The starting design is a 66-residue minibinder of three helices, set against a DUF3293 domain-containing protein from Pseudoroseomonas. Experimental measurements play no part here: structures and binding effects alike are computational predictions.

Target sequence: MHSACTPFLEIYRATLYHVTNPPYCLTIRLDGRRHPGLDRLLGRHGARRAVFITAWNPWSRAAGLAANRRAQARLRARLREAPGLRVLRGFGAWPEAPEKGEESLLALGLDAEAGAALGRAFRQNAVVVLRRGAPAALLCLR

Starting design: QVPLDTLKTDAEWAEFLAKFMKENAEEISPKERYLYKKYLRKLRAGTITPEDLELLRQLVENFRAN

Predicted complex (target, then binder):
């Protein structure tokens, strides 16, 4: 059985995972490199881990804007119920159409297992997992 | 639904994929459309590889399953 992630790997690796929550403005890439700005952001919030996650476009199929906004609001509410998390706004953008990306959230303090469970609950093929001092990694959920 | 194992040639795949994209235009996401367009170009140019074709098959199967 092939992962549902596999045919999307090229575009997931090319995606720019922006943190767009003032005062923060930084871009996470799946490029095998440490991200010192992200490490500092994590350190400021006392976090060793984070997950970059969206509820938009379940199973990578187009949804209407209203449905995407409702799903994102549900995801945000779920994350805010968890104690000790800090949730920042983000945006996942494609290099060939950077304006046609997906509203996203960076959940500081959320570990990979919990992020995977949320991603599956919101019918996502993948989430981006982060650990202070390590490169960003793609976690395939199916 | 056209069974994918009946598509034997690049030309058959190209015809299928062009029609598939048109019929599903409202449901195909921008990232799916990017990938389908890339494979369609390769099919028509005769530059598609067996690896590309396997990824294309998986992409269509994933679409149909969801």
């Amino acid at each position: 059985m092939h992962s549902a992630c596999t045919p999307f790997l090229e575009i997931y690796r090319a995606t720019l995972y922006h943190v767009t929550n003032p005062p923060y403005c930084l871009t996470i890439r799946l490029d095998g490199r440490r991200h010192p700005g992200l490490d500092r952001l994590l350190g400021r919030h006392g976090a060793r881990r984070a997950v970059f996650i969206t509820a938009w476009n379940p199973w990578s199929r187009a949804a209407g804007l209203a449905a995407n906004r409702r799903a994102q609001a549900r995801l945000r509410a779920r994350l805010r119920e968890a104690p000790g998390l800090r949730v920042l706004r983000g945006f996942g953008a494609w290099p060939e159409a950077p304006e046609k990306g997906e509203e996203s959230l960076l959940a500081l303090g959320l570990d990979a297992e919990a992020g995977a469970a949320l991603g599956r609950a919101f019918r996502q093929n993948a989430v981006v997992v982060l650990r202070r001092g390590a490169p960003a990694a793609l976690l395939c959920l199916r | 639904q056209v069974p994918l194992d009946t598509l034997k040639t690049d030309a058959e795949w190209a015809e299928f994929l062009a029609k598939f994209m048109k019929e599903n235009a409202e449901e195909i996401s921008p990232k799916e459309r990017y990938l389908y367009k890339k494979y369609l170009r390769k099919l028509r140019a005769g530059t598609i590889t067996p690896e590309d074709l396997e990824l294309l098959r998986q992409l269509v199967e994933n679409f149909r399953a969801n």

The binder's second and third helices lie against the target helix bearing Thr6, Pro7, Phe8 and Ile11. Binder Lys31, Glu32, Leu35 and Leu59 surround target Phe8, while binder Lys31 and Lys38 form salt bridges with target Glu102 and Glu10, respectively. Nearby, the target loop from Trp59 to Ala62 meets binder Glu27, Ser29, Phe63 and Asn66. Each round makes one or more replacements in the binder and compares the result with the parent, the best design up to that point.

In round 1, with E32A and Q58M, the binder is expected to bind more tightly. Glu32, in the second helix, lay against target Phe8 and Arg61, whereas Ala32 only grazes Phe8. In the third helix, Gln58 reached only target His2, and Met58 extends to Thr6 and Pro7 as well. Removing a charge beside an aromatic ring and adding nonpolar contact could each help, but their effects are not separated. Both are carried forward.

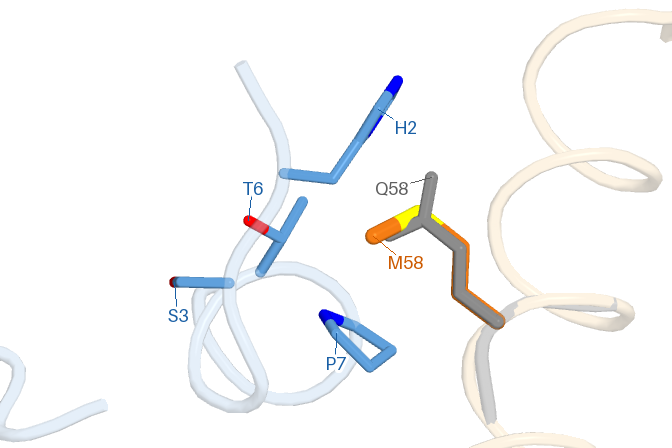
Q58M beside target His2, Ser3, Thr6 and Pro7, with the old side chain in gray, the new one in orange and target residues in blue. Here and below, any dashes link polar atoms that lie close in one sampled model; the text follows the consensus of the predictions, so the two can differ.

Round 2 introduces E27K and L59Y, and the prediction is much looser binding. Glu27, in the first helix, formed a salt bridge with target Arg61, and Leu59, in the third, rested on target Pro7 and Phe8. The variant cannot be placed reliably, so its contacts are unknown. Either the charge reversal or the bulkier ring could be responsible. The parent stays.

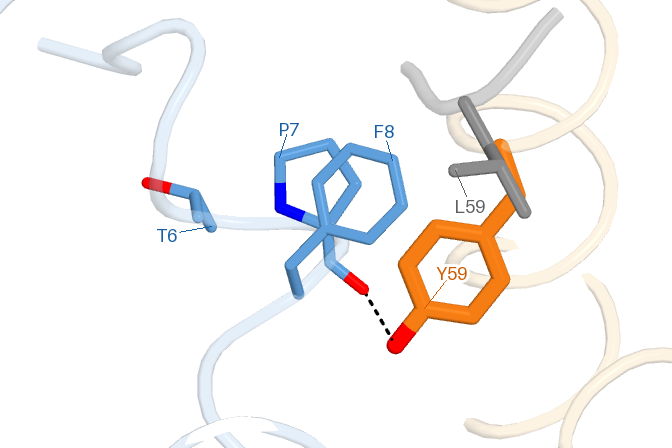
L59Y with target Thr6, Pro7 and Phe8.

If M58N and L59F are made, as in round 3, the binder is predicted to bind far worse. These neighbors together covered target His2, Thr6, Pro7 and Phe8, and no dependable binding mode remains. Asparagine is shorter and more polar than methionine, and phenylalanine is broader than leucine, so both may spoil the fit. Neither is kept.

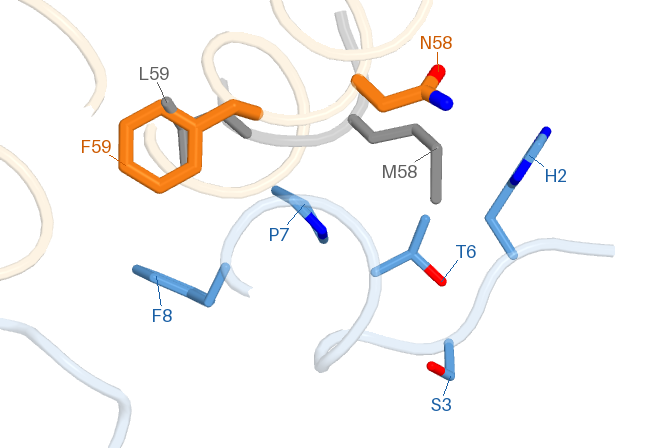
M58N and L59F near target His2, Thr6, Pro7 and Phe8.

Round 4 tests A32F and E54Q, which in silico should lower affinity. Phe32 reaches target Phe8, Ile11 and Ser60, well beyond the alanine, while Gln54 gives up the faint contact Glu54 had with target His2. Binder Pro30 gains target Lys100 and binder Asn62 gains Phe8, but binder Leu35 loses Phe8 and Met58 loses target Thr6. The large ring may displace existing packing as it adds its own. The parent is retained.

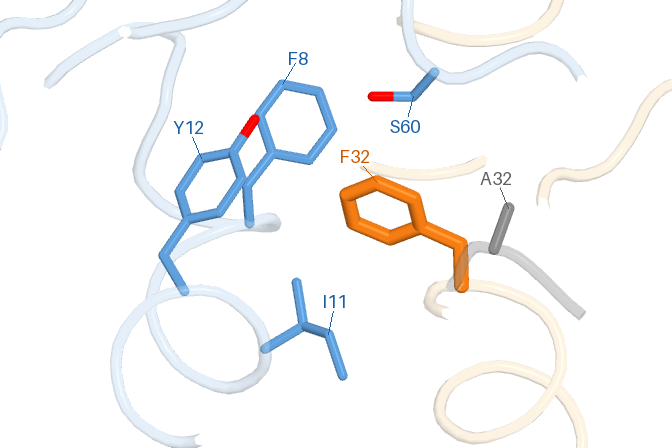
A32F among target Phe8, Ile11, Tyr12 and Ser60.

For the L59K variant of round 5, the predicted strength of binding shrinks sharply, and the binder has no trustworthy placement. Because this replacement is made alone, the loss belongs to position 59. Target Pro7 and Phe8 offer a nonpolar surface that suits leucine, and probably cannot compensate for burying a lysine's charge. Leu59 stays.

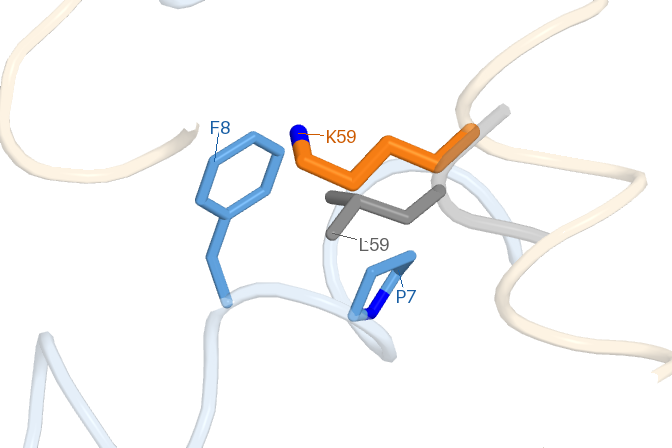
L59K next to target Pro7 and Phe8.

With L59F and F63W in round 6, the binder is expected to bind much less tightly. Leu59 covered target Pro7 and Phe8; Phe63, one helical turn along, lay against target Arg61 and shared a backbone hydrogen bond with it. The variant's position is unresolved. Enlarging both side chains may overfill this face of the helix, and the pair is discarded.

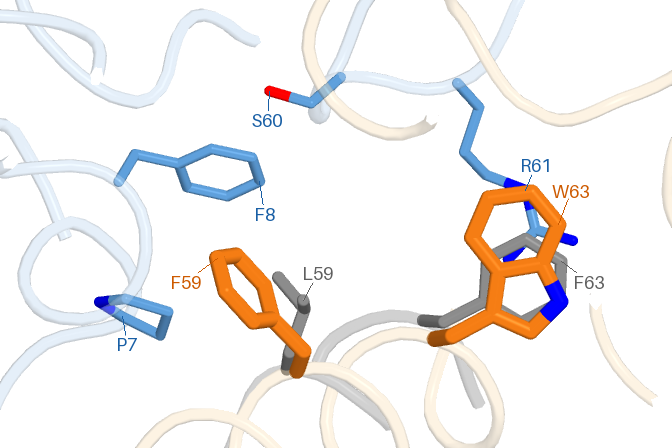
L59F and F63W with target Pro7, Phe8, Ser60 and Arg61.

Round 7 introduces P3D, E27K and L43A, and the prediction is tighter binding. Positions 3 and 43 have no lasting contact with the target before or after. Lys27 keeps the backbone hydrogen bond to target Ala62 but trades the salt bridge for a like charge near target Arg61, which would ordinarily be unfavorable. Elsewhere, binder Pro30, Lys31 and Leu35 gain contact with target Trp94, Tyr12 and Ile11, respectively, while binder Tyr34 loses Trp94.

The edited residues' own contacts do not explain the gain. The salt bridge does appear dispensable, which points to L59Y as the likelier cause of the loss in round 2. All three replacements enter the parent.

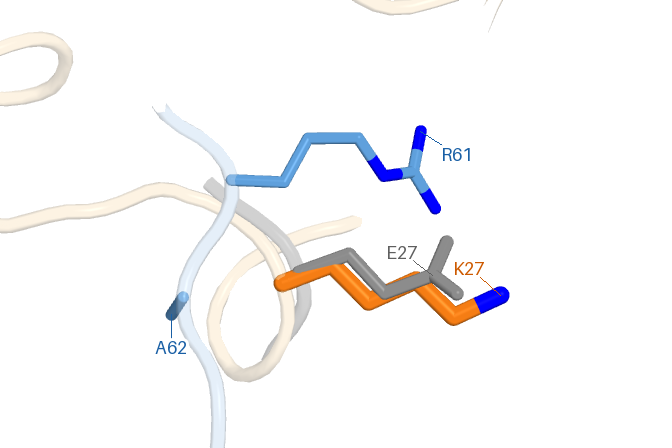
E27K beside target Arg61 and Ala62.

If K27Q, M58R and L59Q are made in round 8, the binder is predicted to bind far worse. Lys27 bonded to target Ala62 through its backbone, which glutamine could also do. The other two replacements put charged and polar groups where Met58 and Leu59 covered the target from His2 to Phe8. That mismatch is a plausible cause, although no credible complex is available to confirm it. The parent is unchanged.

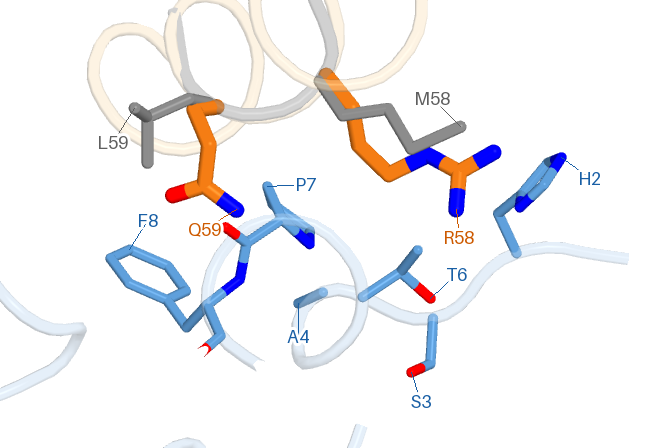
M58R and L59Q, with the variant laid onto the parent's pose, near target His2, Thr6, Pro7 and Phe8.

Round 9 combines Y34F and L59F, which in silico should greatly lower affinity. Tyr34, in the second helix, lay against target Ile11 and Glu96, and phenylalanine removes only its hydroxyl. The variant again lacks a reliable placement. L59F has now accompanied a large loss with three different partners, suggesting that an aromatic ring fits poorly against target Pro7 and Phe8. Neither replacement is kept.

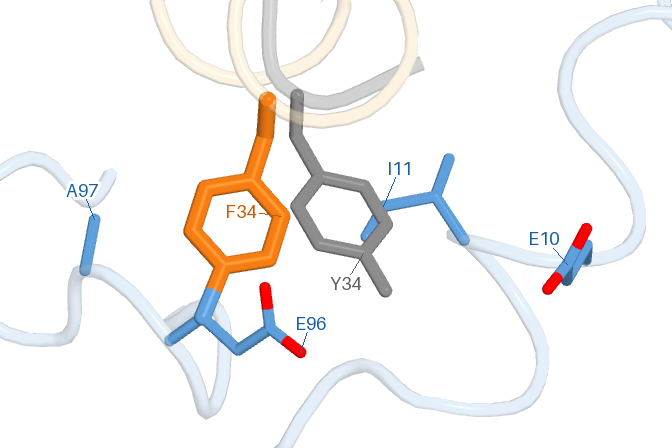
Y34F with target Glu10, Ile11, Glu96 and Ala97.

For the D10P, P30V and L53V variant of round 10, the predicted strength of binding grows. Positions 10 and 53 remain off the interface. At the start of the second helix, Pro30 touched target Trp94, and Val30 keeps that contact while adding target Lys100. The branched side chain may sit well between the indole ring and the lysine's aliphatic stem, though the other replacements could contribute through the fold. All three are carried forward.

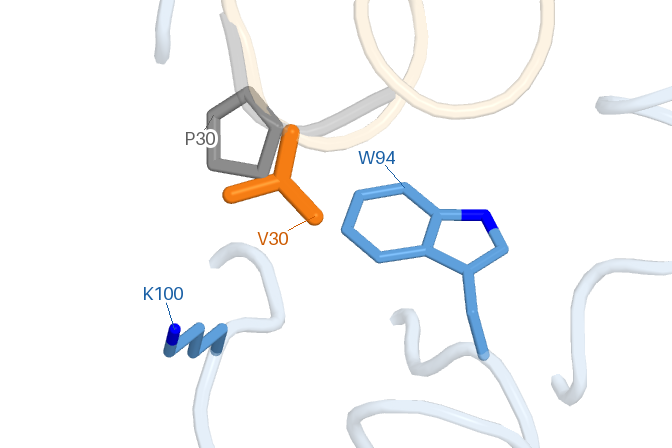
P30V with target Trp94 and Lys100.

With K38N alone in round 11, the binder is expected to bind less tightly. Lys38, in the second helix, lay along target Glu10 and formed a salt bridge with it. The shorter, neutral Asn38 only brushes Glu10, and binder Ser29 also loses contact with target Ala62. The result suggests that this position benefits from reach and positive charge. Lys38 is retained.

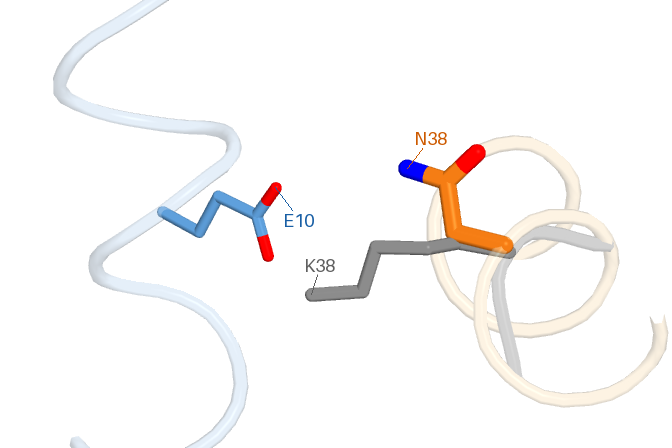
K38N opposite target Glu10.

Round 12 introduces Y39H, and the prediction is tighter binding. Neither tyrosine nor histidine at this second-helix position engages the target consistently. The one contact gained is between binder Asn62 and target Phe8, so the effect is presumably indirect, perhaps a small adjustment in how the helices sit. His39 joins the parent.

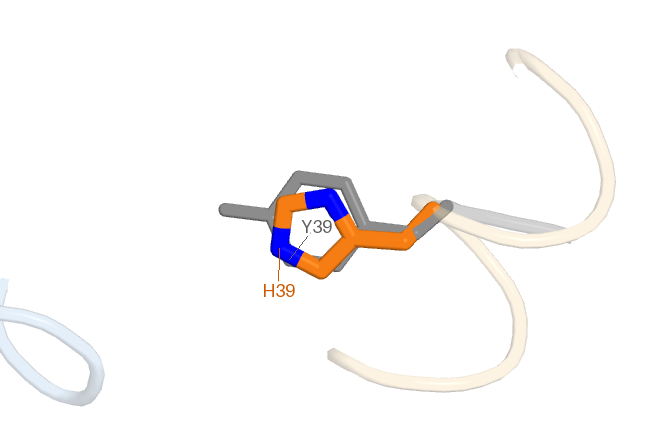
Y39H, with no target residue close enough to be drawn.

If E26P, K31V and K38R are made in round 13, the binder is predicted to bind far worse, with no convincing placement. Glu26 only skimmed target Ala62, but proline may distort the first helix. Lys31 lay along target Ile11, Tyr12 and Trp94 and paired with Glu102, a combination of length and charge that valine cannot supply. Arg38 preserves the charge facing target Glu10. K31V is a likely cause but is not isolated, and the parent stays.

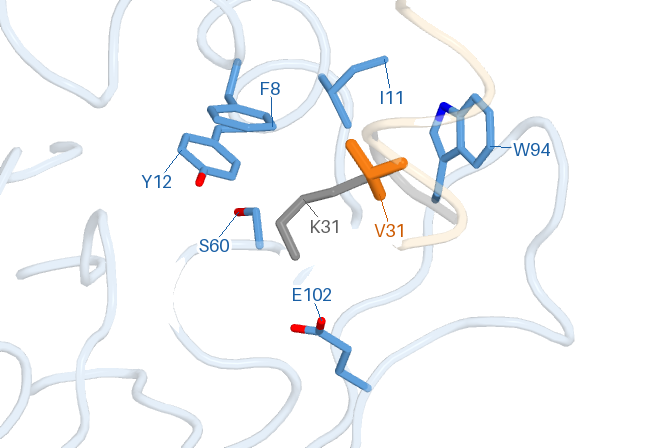
K31V among target Phe8, Ile11, Tyr12, Trp94 and Glu102.

Round 14 makes L35W, L59Q and N62Q, which in silico should greatly lower affinity. In the parent, Leu35 and Leu59 flanked target Phe8, and Asn62 touched it while hydrogen bonding to target Arg142 and the backbone of target Trp59. The variant sits differently: Trp35 meets target Pro23 and Cys25, Gln59 grazes Cys25 and Leu26, and Gln62 reaches target Leu26, His35, Gly37 and Leu38. These new contacts probably reflect a lost fit at the original site, and the variant is set aside.

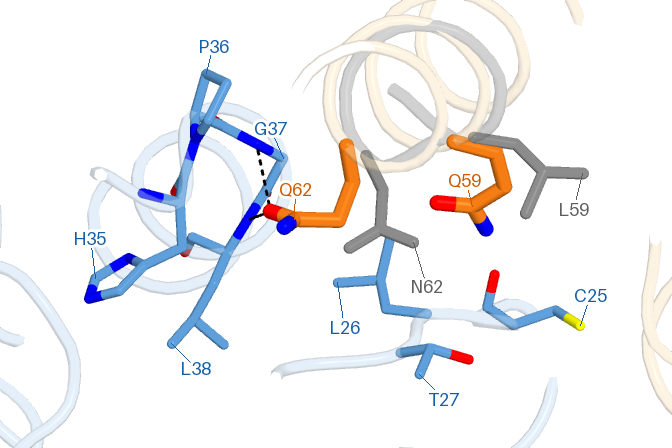
N62Q and L59Q, with the parent laid onto the new pose, near target Cys25, Leu26, His35, Gly37 and Leu38.

For the L55D and N66E variant of round 15, the predicted strength of binding falls steeply. Leu55, in the third helix, rested on target Thr6, and the terminal Asn66 lay against target Trp59 and hydrogen bonded to it and to Arg142. No reliable complex results. Aspartate removes a nonpolar contact, and glutamate, although complementary to arginine in charge, may not reproduce the amide's bonding geometry. Neither is kept.

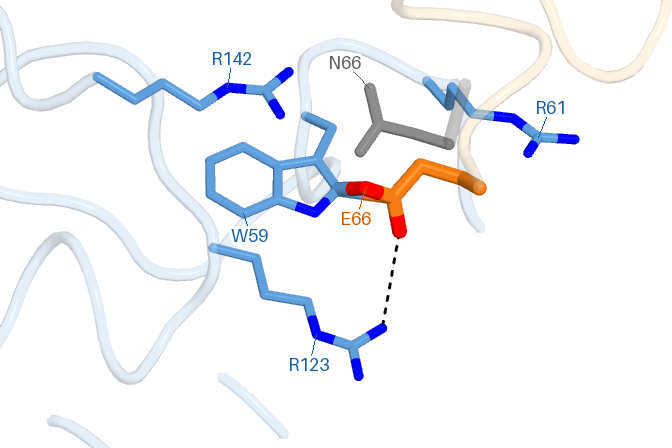
N66E near target Trp59, Arg61, Arg123 and Arg142.

With K27V, Y34W and N62I in round 16, the binder is expected to bind less tightly. Val27 keeps the backbone bond to target Ala62 and touches Arg61, and Trp34 retains the tyrosine's contacts with target Ile11 and Glu96. Ile62 meets target Ala4 and Pro7 but gives up Phe8 and the hydrogen bonds to Trp59 and Arg142. Binder Asn66 also loses its bond to Trp59, and binder Ser29 its contact with Ala62. The weakened polar network is a plausible explanation, and the parent is retained.

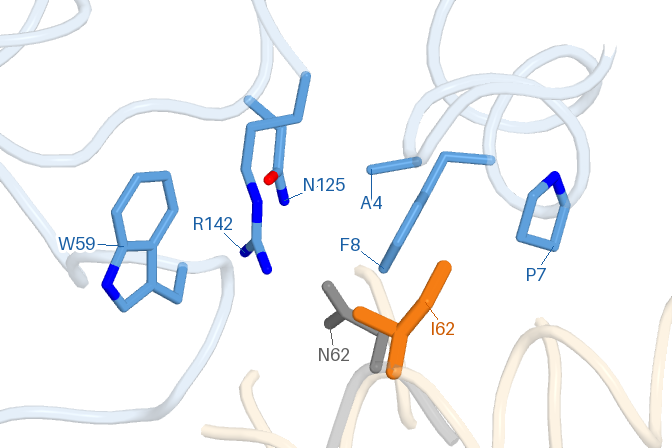
N62I with target Ala4, Pro7, Phe8, Trp59 and Arg142.

Round 17 introduces K37E, and the prediction is essentially steady binding. Position 37, in the second helix, makes no persistent target contact with either residue, which may be why the charge reversal is tolerated. Binder Asn66 loses its hydrogen bond to target Arg142 without evident cost. The parent keeps Lys37.

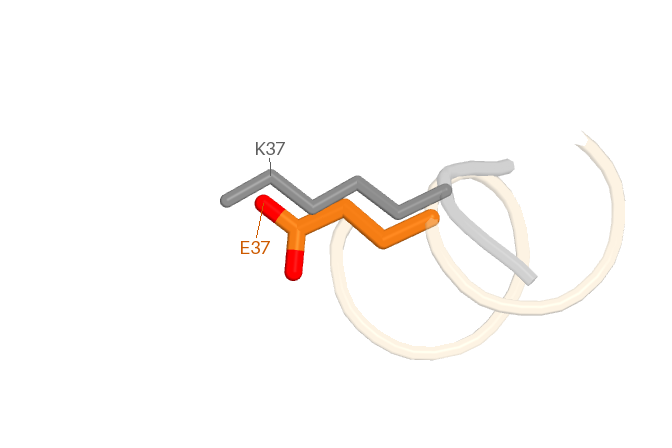
K37E, with no target residue close enough to be drawn.

If E26R, L35F and F63K are made in round 18, the binder is predicted to bind far worse, and it adopts a different pose. Phe35 meets target Glu81, Ala82 and Pro83 instead of Phe8 and Ile11. Arg26 and Lys63 are left without stable partners, where Glu26 grazed target Ala62 and Phe63 lay against Arg61. A larger ring at position 35 may crowd the original site, and Lys63 may be repelled by Arg61. None is kept.

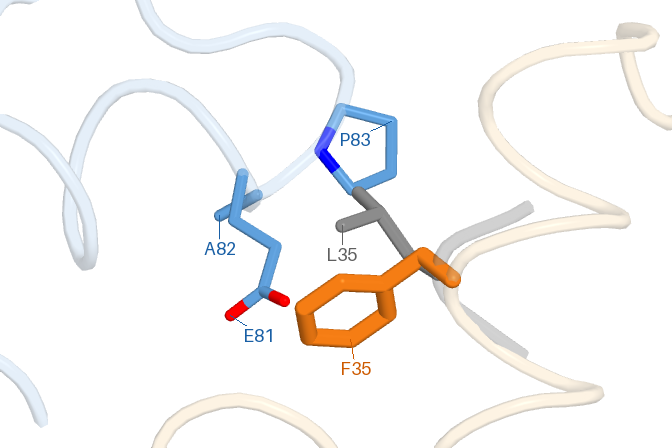
L35F, with the parent laid onto the new pose, beside target Glu81, Ala82 and Pro83.

The best design overall is that of round 12, carrying P3D, D10P, E27K, P30V, E32A, Y39H, L43A, L53V and Q58M. It is predicted to bind far better than the starting design, and its interface is modelled with confidence.

Final design: QVDLDTLKTPAEWAEFLAKFMKENAEKISVKARYLYKKHLRKARAGTITPEDVELLRMLVENFRAN

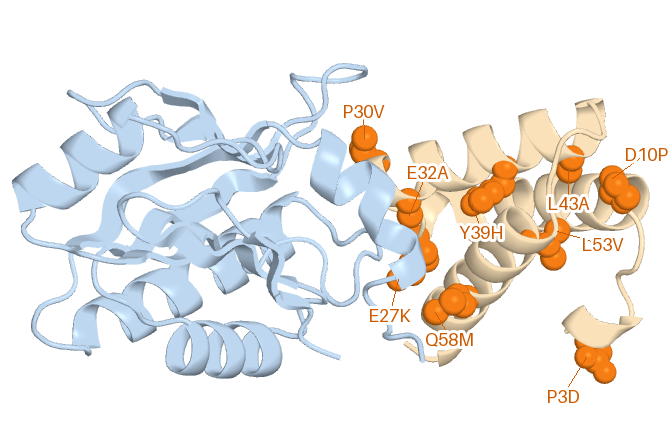
The whole final complex, with the target in pale blue, the binder in pale orange and side chains that differ from the start as orange spheres.

For this target, the predictions favor moderately sized aliphatic side chains over the patch formed by Thr6, Pro7, Phe8 and Ile11, supplied by binder Leu35, Leu55, Met58 and Leu59. Leu59 has the clearest support: every variant replacing it fares far worse, although only lysine is tested alone. Beside this patch, the favored design has a small residue at position 32, valine at 30 against target Trp94 and Lys100, and tyrosine at 34 against target Ile11 and Glu96.

Around the patch, the predictions favor long, positive side chains facing the target's glutamates, with binder Lys38 at Glu10 and, on less direct evidence, Lys31 at Glu102. They also favor keeping binder Asn62 and Asn66 as hydrogen-bonding partners for target Trp59 and Arg142, and binder Phe63 against Arg61. Binder position 27 holds target Ala62 through its backbone and does not appear to need an acidic side chain. The changes to avoid, mostly judged in combination, are aromatic rings at binder positions 32, 35 and 59, polar or charged groups at 55, 58 and 59, and short, neutral substitutes for Lys31 and Lys38.